Q: The target is a DUF4936 family protein from Polynucleobacter, possibly just one domain of it. Its sequence is: MTLYVYFKFFVSDHPMIAGSIREMQEQLLLEYPSLNCDLLKRPHADEEGRETWMEVYRGVASEPSQFIERLKELAFKNDLPQPRRNEIFISID

The binder is a nanobody, numbered sequentially along its chain, and it starts as: QVQLVESGGGVVQTGDSLMLSCTVSGHDFSGPDFGWFRQTPRKQREFVAAILWSGGSPIYGNSVKGRFTVSRDNAKNMVYLRMNSLKPEDTAVYFCAVLNDDDDDDFDNDQRGYWGQGTQVTVSS

Predicted starting complex, target first:
Amino acid sequence: MTLYVYFKFFVSDHPMIAGSIREMQEQLLLEYPSLNCDLLKRPHADEEGRETWMEVYRGVASEPSQFIERLKELAFKNDLPQPRRNEIFISID
Amino acid sequence: QVQLVESGGGVVQTGDSLMLSCTVSGHDFSGPDFGWFRQTPRKQREFVAAILWSGGSPIYGNSVKGRFTVSRDNAKNMVYLRMNSLKPEDTAVYFCAVLNDDDDDDFDNDQRGYWGQGTQVTVSS
């Protein structure tokens, strides 16, 4: 199971965001040792100058609701851009 | 079309209480998470409180924990923020927002139109 979380924002509004997300992901790795994290972005901003970034979480436990709630809590407390959109994908056999 | 309208702002004194309301229309109120944010002219928007559709405990920013309470009334399509023990540093424009809506069909536009216009809270010393 893979969780994708993405959001759209002006980078000038969140100049320290990459560091904030890395710290959040490091905290999650301490709490969920099997977790694998990634941080991606679209190659170009939109017409208004907003970037789209994507967090990727692999190795989420069989009950992902607890992980998703913890992630929301950390995202709020780190003042990450809002809103955030979640999508869950599973492997095709 | 989703609309959020904040009300209940005003000028109060240090130590006072105030309750903000957010009326939500044009959306399935029982589905999304809701949040309150605040902004001053000199700072980026700060997280205040969130209430999740999943029924978990509300989430609060560190500067307001223990003083503020967020709640929702699904029958009235209302989200509330009760602010107790107000301080001058709580002075801001307060916004309510839809925080997470996994049912949105328009991926590129779901980041807009889910915020209210804001209500001013001013706390005098």

Which site are we considering?

A: A surface made of the target's helical stretch from E69 to K77, strand residues including Y6, K8 and R85, and nearby loops. All structures and binding changes here are computed, not measured. The starting nanobody cannot be placed reliably on the target. Each step is compared with the incumbent, the best design so far.

Q: What verdict would you give L99R, in the binder's CDR3?

A: Unfavourable; predicted binding goes down. A hydrophobic side chain becomes long and positively charged, but neither version has a dependable pose to explain the loss.

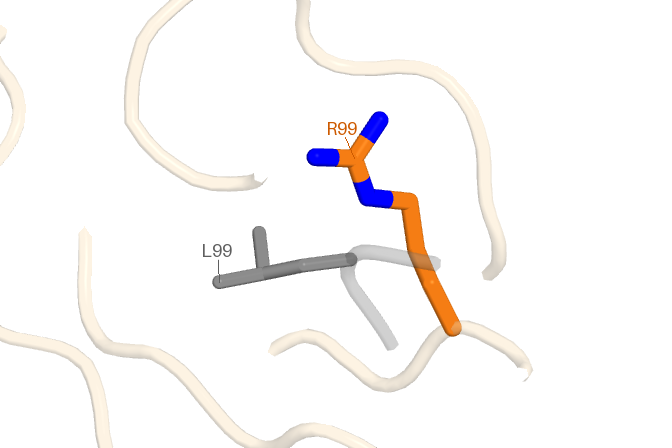
L99R, with the old binder laid onto the new pose and no target residue near enough to draw; close-ups show old side chains in gray, new ones in orange and target residues in blue. Each close-up shows one of several predicted models, with close polar atoms joined by dashes; the text follows the consensus of the predictions, so the two can differ.

Q: Characterise the binding outcome of R112K, also in CDR3.

A: Essentially unchanged binding is predicted. Lysine keeps the positive charge, and the pose stays uncertain.

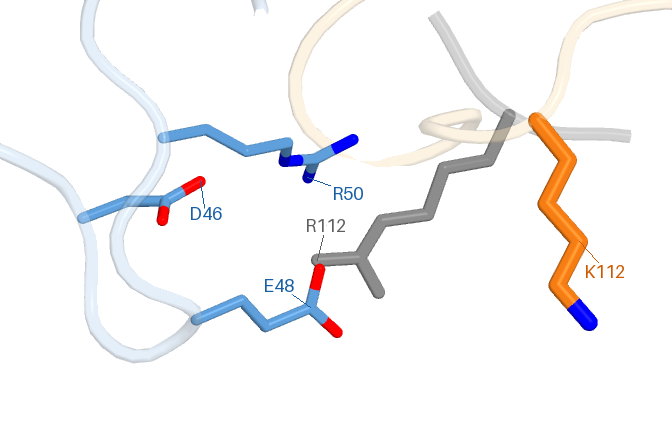
R112K with target D46, E48 and R50.

Q: Tell me if D101L, in CDR3, compromises binding.

A: No, predicted binding is about the same. Trading an acid for a hydrophobic group in this aspartate-rich loop does not settle the pose.

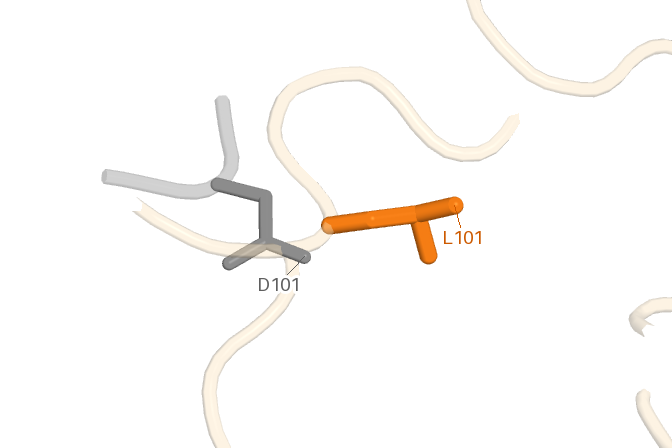
D101L, with no target residue near enough to draw.

Q: What is your verdict on S54T, in CDR2?

A: Neutral; computed binding is flat. Threonine keeps the hydroxyl and adds a methyl, and the placement remains unresolved.

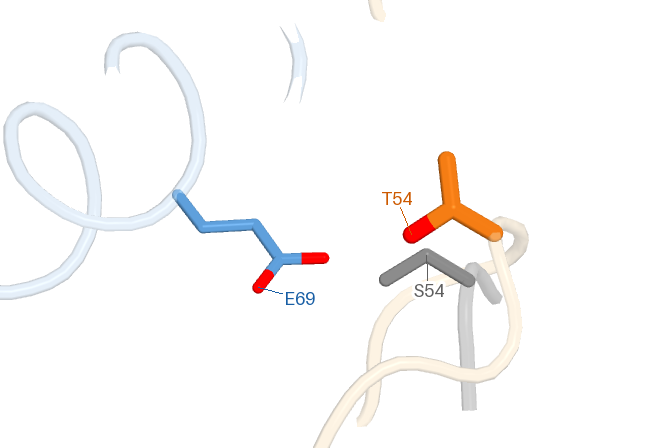
S54T with target E69.

Q: Characterise the outcome of L99I.

A: Impaired binding is predicted. Isoleucine is as hydrophobic as leucine but branches closer to the backbone. Since arginine also loses here, leucine's shape may matter, though no reliable contacts confirm it.

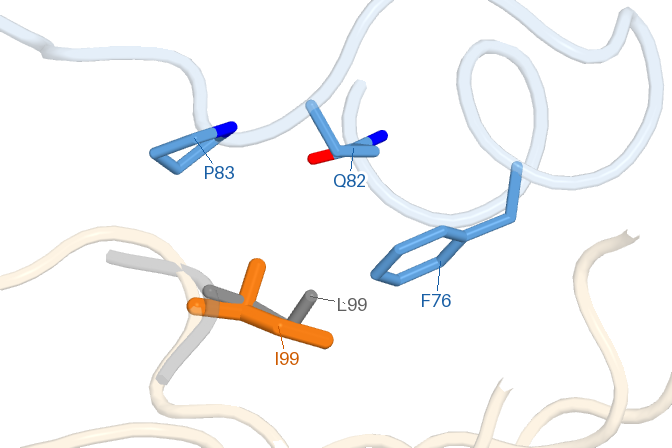
L99I with target F76, Q82 and P83.

Q: Does D33L, in CDR1, compromise binding?

A: Yes, predicted binding falls. The edit removes a negative charge, but both poses are too uncertain to name a lost partner.

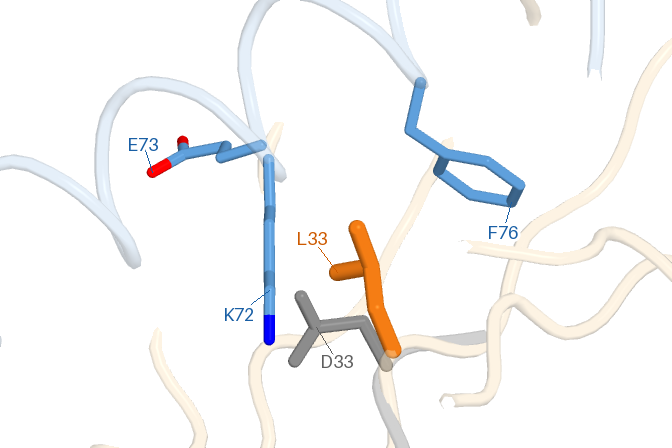
D33L with target K72, E73 and F76, the old binder laid onto the new pose.

Q: What verdict would you give D104N, in CDR3?

A: Neutral; modelled binding holds level. An amide of similar size replaces the acid, and the nanobody still has no clear placement.

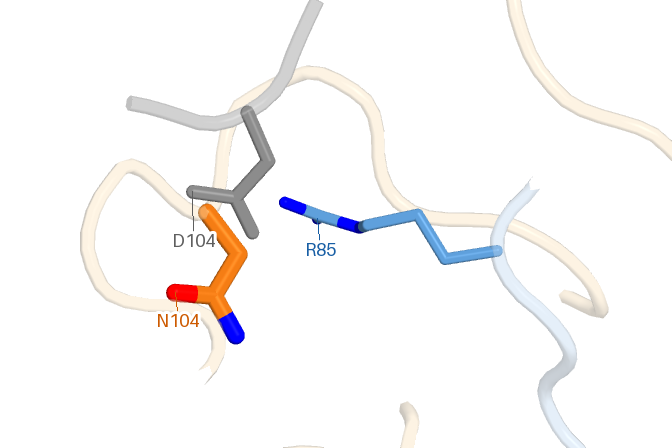
D104N with target R85.

Q: Characterise the outcome of L52F, in CDR2.

A: Binding is predicted to weaken. An aromatic ring may be too bulky here, but that is a guess without a trustworthy pose.

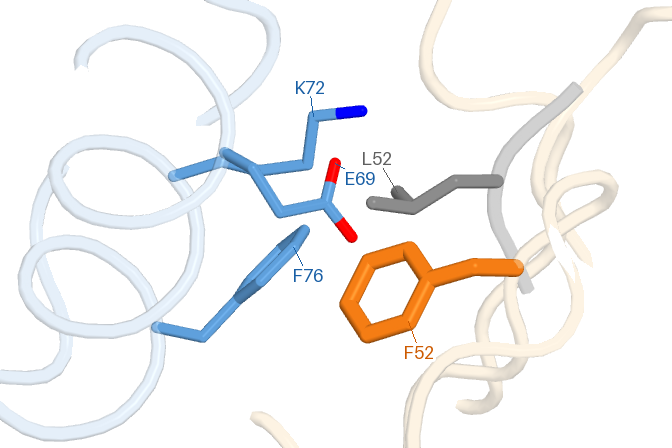
L52F with target E69, K72 and F76.

Q: Tell me if D33N compromises binding.

A: Yes, in the prediction it does. The pose is still unresolved, but asparagine nearly preserves aspartate's shape. With leucine also losing, the negative charge appears to be what counts.

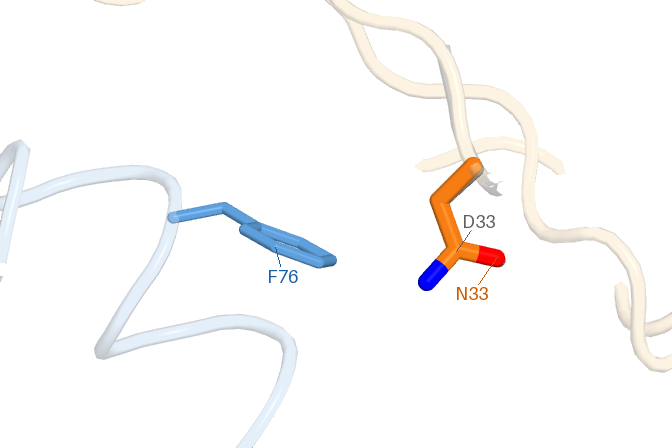
D33N with target F76, the old binder laid onto the new pose.

Q: What is your verdict on G55S, in CDR2?

A: Strongly favourable; predicted binding rises sharply. A credible pose emerges, with the binder's S55 hydrogen-bonding to target E69. Glycine has no side chain, whereas serine offers a small hydroxyl well suited to a carboxylate, and this may anchor the loop against the helix. The G55S design becomes the incumbent.

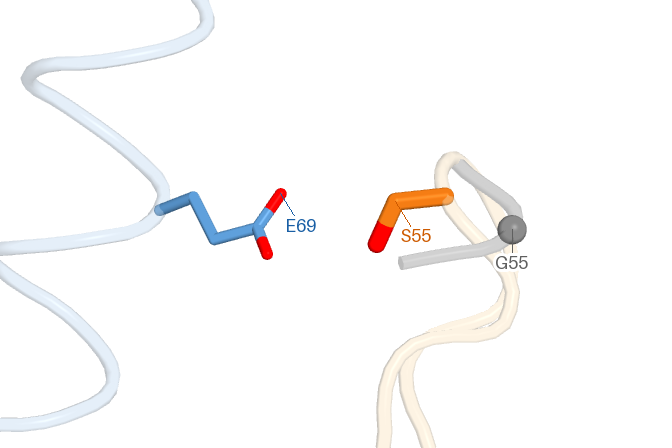
G55S with target E69.

Q: Characterise the outcome of Q111P, in CDR3.

A: Predicted binding is about unchanged. The glutamine rests against target K8, while proline contacts both K8 and R50, and the binder's D108 gains a salt bridge to K8. The extra contacts bring no clear benefit, so the incumbent stays.

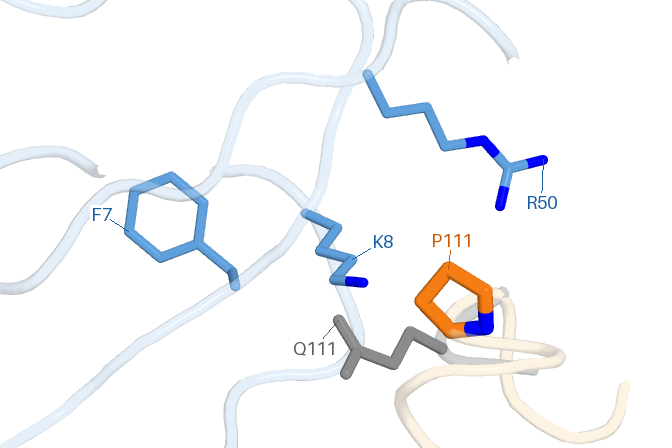
Q111P with target F7, K8 and R50.

Q: Do S55T and I59K in CDR2, together with D104L and D108E in CDR3, compromise binding?

A: Yes, severely in the prediction, and the pose becomes unreliable. In the incumbent, S55 bonds to target E69 and I59 lies against target E73 and F76. D104 only grazes target R85, and D108 has no lasting partner. Crowding the hydroxyl or putting a charge against F76 could be responsible, but the four edits cannot be separated.

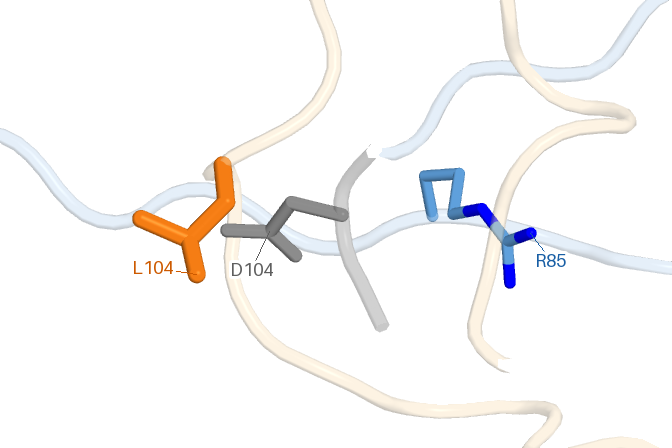
D104L with target R85.

Q: What verdict would you give F34V in CDR1, combined with D103P, N109G and Q111P in CDR3?

A: Strongly favourable; computed binding climbs a long way. The binder's P111 now nestles against target Y6, K8 and R85, where glutamine met only K8. G109 brushes Y6 and K8, whereas asparagine had no steady contact. Positions 34 and 103 have none before or after. Elsewhere, the binder's L52 gains contact with target K72, and its L99 meets target P83 and forms a backbone hydrogen bond to R85.

Proline restricts a backbone and glycine permits unusual turns, so CDR3 may be reshaped to fit. No single edit earns the credit, and Q111P alone was neutral. All four carry forward in the new incumbent.

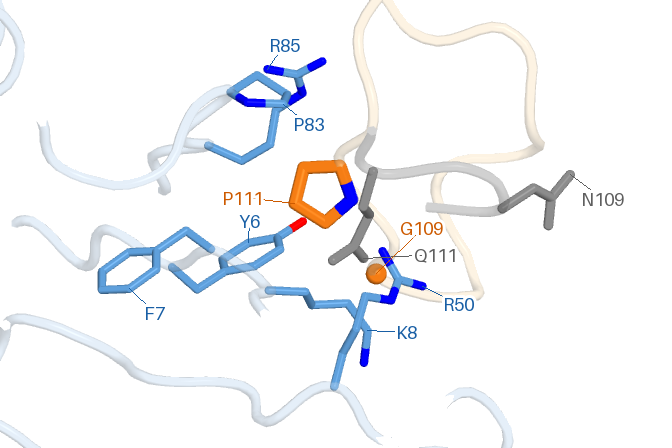
Q111P and N109G with target Y6, F7, K8, R50, P83 and R85.

Q: Characterise the outcome of D102N, in CDR3.

A: Greatly impaired binding is predicted. The binder's D102 forms a salt bridge with target R85, which neutral asparagine only skims. The backbone hydrogen bonds from binder L99 and D101 to R85 also vanish, and new ones from D106 and F107 to target Y6 do not make up the loss. The charge pair probably helps hold the loop in register.

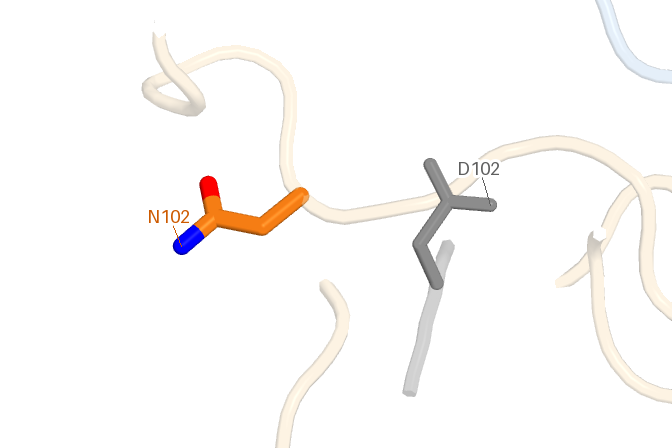
D102N, with the old binder laid onto the new pose and no target residue near enough to draw.

Q: Tell me if G31K in CDR1, with P103G, F107D and R112K in CDR3, compromises binding.

A: Yes, predicted binding drops steeply. The binder's R112 has a salt bridge to target E48, whereas lysine merely grazes P83. Positions 31 and 107 stay without steady partners, and G103 just reaches target R85. Binder L99 and D101 lose their backbone bonds to R85, although S54 gains a hydrogen bond to target E69. The lost bridge and a looser loop are both plausible causes, but this step cannot distinguish them.

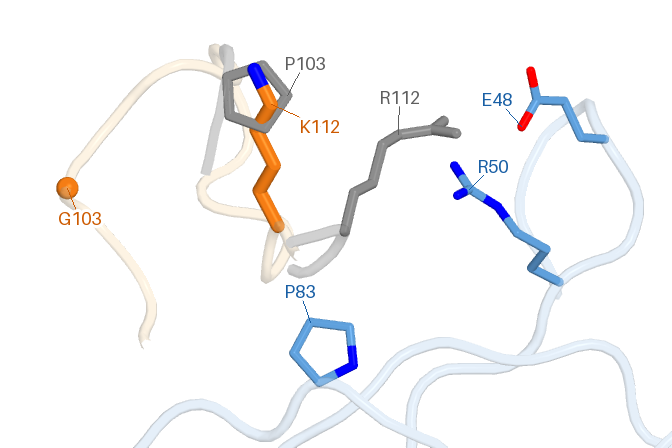
R112K and P103G with target E48, R50 and P83.

Q: What is your verdict on N100E, in CDR3?

A: Unfavourable; modelled binding goes down. The asparagine lightly touches target R85, so an acid might seem a good match, yet glutamate finds no steady partner. R85 also loses its bonds to binder L99, D101 and D102. Another negative charge in this acidic loop may disturb its conformation.

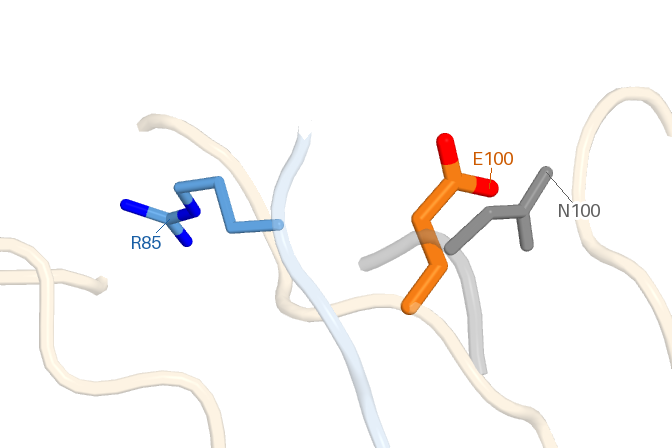
N100E with target R85.

Q: Characterise R112K on its own, in the present incumbent.

A: Much weaker binding is predicted. The salt bridge to target E48 goes, and lysine is left skimming P83. Binder D101 gains a salt bridge to target R85, but the one from D102 and both backbone bonds disappear. Arginine's broad guanidinium group seems to hold E48 in a way lysine cannot, despite the like charge of target R50 nearby. The same edit was neutral at the start, perhaps because there was no settled interface to disrupt.

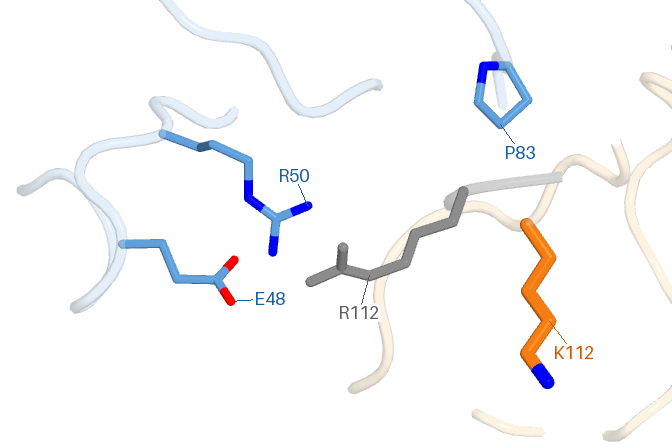
R112K with target E48, R50 and P83.

Q: Does P58L in CDR2, with N100P, D102N and R112K in CDR3, compromise binding?

A: No, predicted binding is roughly intact, although D102N and R112K are each very costly alone. Both of their salt bridges are lost, as are the backbone bonds from binder L99 and D101 to target R85. However, P100 now bonds to R85 through its backbone, and binder D101 gains a salt bridge to target K72 and a backbone-to-backbone bond with target N86. Position 58 has no steady contact either way.

Proline may support an alternative loop arrangement, though its effect is not isolated. With no net gain, the incumbent stays.

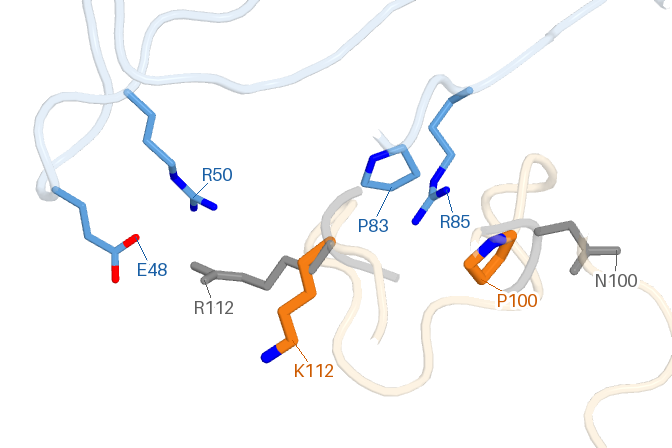
R112K and N100P with target E48, R50, P83 and R85.

Q: What verdict would you give D33N in CDR1, with L99H, P111S and G113A in CDR3?

A: Strongly unfavourable; predicted binding plunges, and no dependable pose remains. In the incumbent, D33 forms a salt bridge with target K72, L99 lies against target F76 and P83, and P111 sits against target Y6, K8 and R85. G113 lightly contacts P83 and R85. Removing a charge and making two nonpolar contact residues polar could all contribute. The blame cannot be divided, but the D33 and L99 contacts fit the earlier losses at those positions.

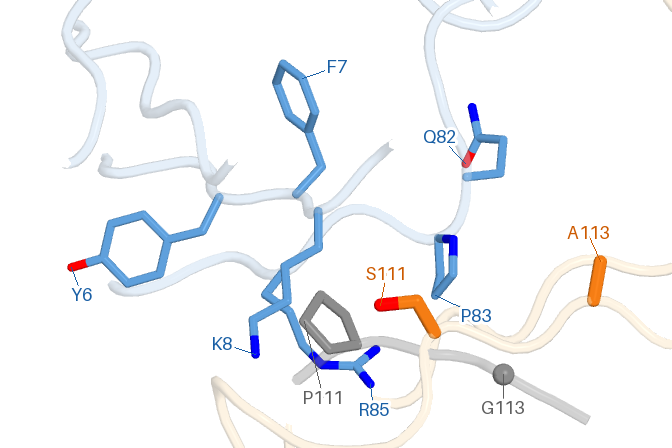
P111S and G113A with target Y6, F7, K8, Q82, P83 and R85.

Q: Which design is best overall?

A: The one carrying G55S, F34V, D103P, N109G and Q111P. It is predicted to bind far better than the start, with moderate confidence in its interface. Its sequence is: QVQLVESGGGVVQTGDSLMLSCTVSGHDFSGPDVGWFRQTPRKQREFVAAILWSSGSPIYGNSVKGRFTVSRDNAKNMVYLRMNSLKPEDTAVYFCAVLNDDPDDDFDGDPRGYWGQGTQVTVSS

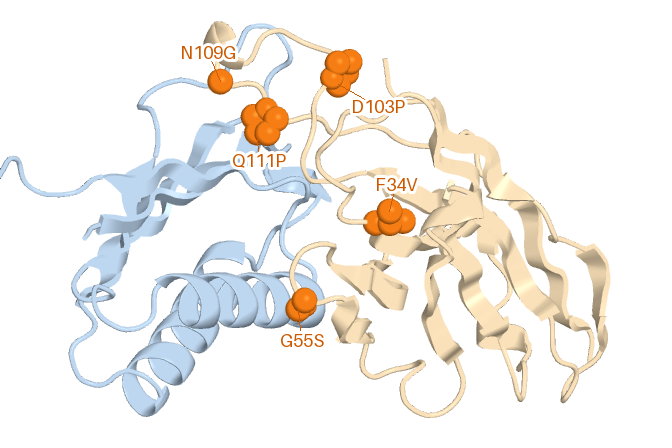
The final complex, with the target pale blue, the binder pale orange and side chains that differ from the start as orange spheres.

Q: What does this target want from a binder?

A: Along the target's helix, the predictions favour a small hydroxyl at binder position 55 for E69, an acid at 33 for K72, and leucine at 52 against both. Target F76 gathers nonpolar side chains from binder F47, A50, I59 and L99, though only L99 among these is tested alone.

In CDR3, they favour leucine at 99 against target P83, aspartate at 102 for R85, and arginine at 112 for E48, with the backbone at 99 and 101 also bonding to R85. Proline at 111 fits against target Y6, K8 and R85 in the company of V34, P103 and G109, while binder D110 pairs with target R50.

They disfavour neutralising D33, replacing L99, putting phenylalanine at 52 or adding an acid at 100. Even the conservative edits D102N and R112K are best avoided, unless the loop finds other contacts to replace their salt bridges.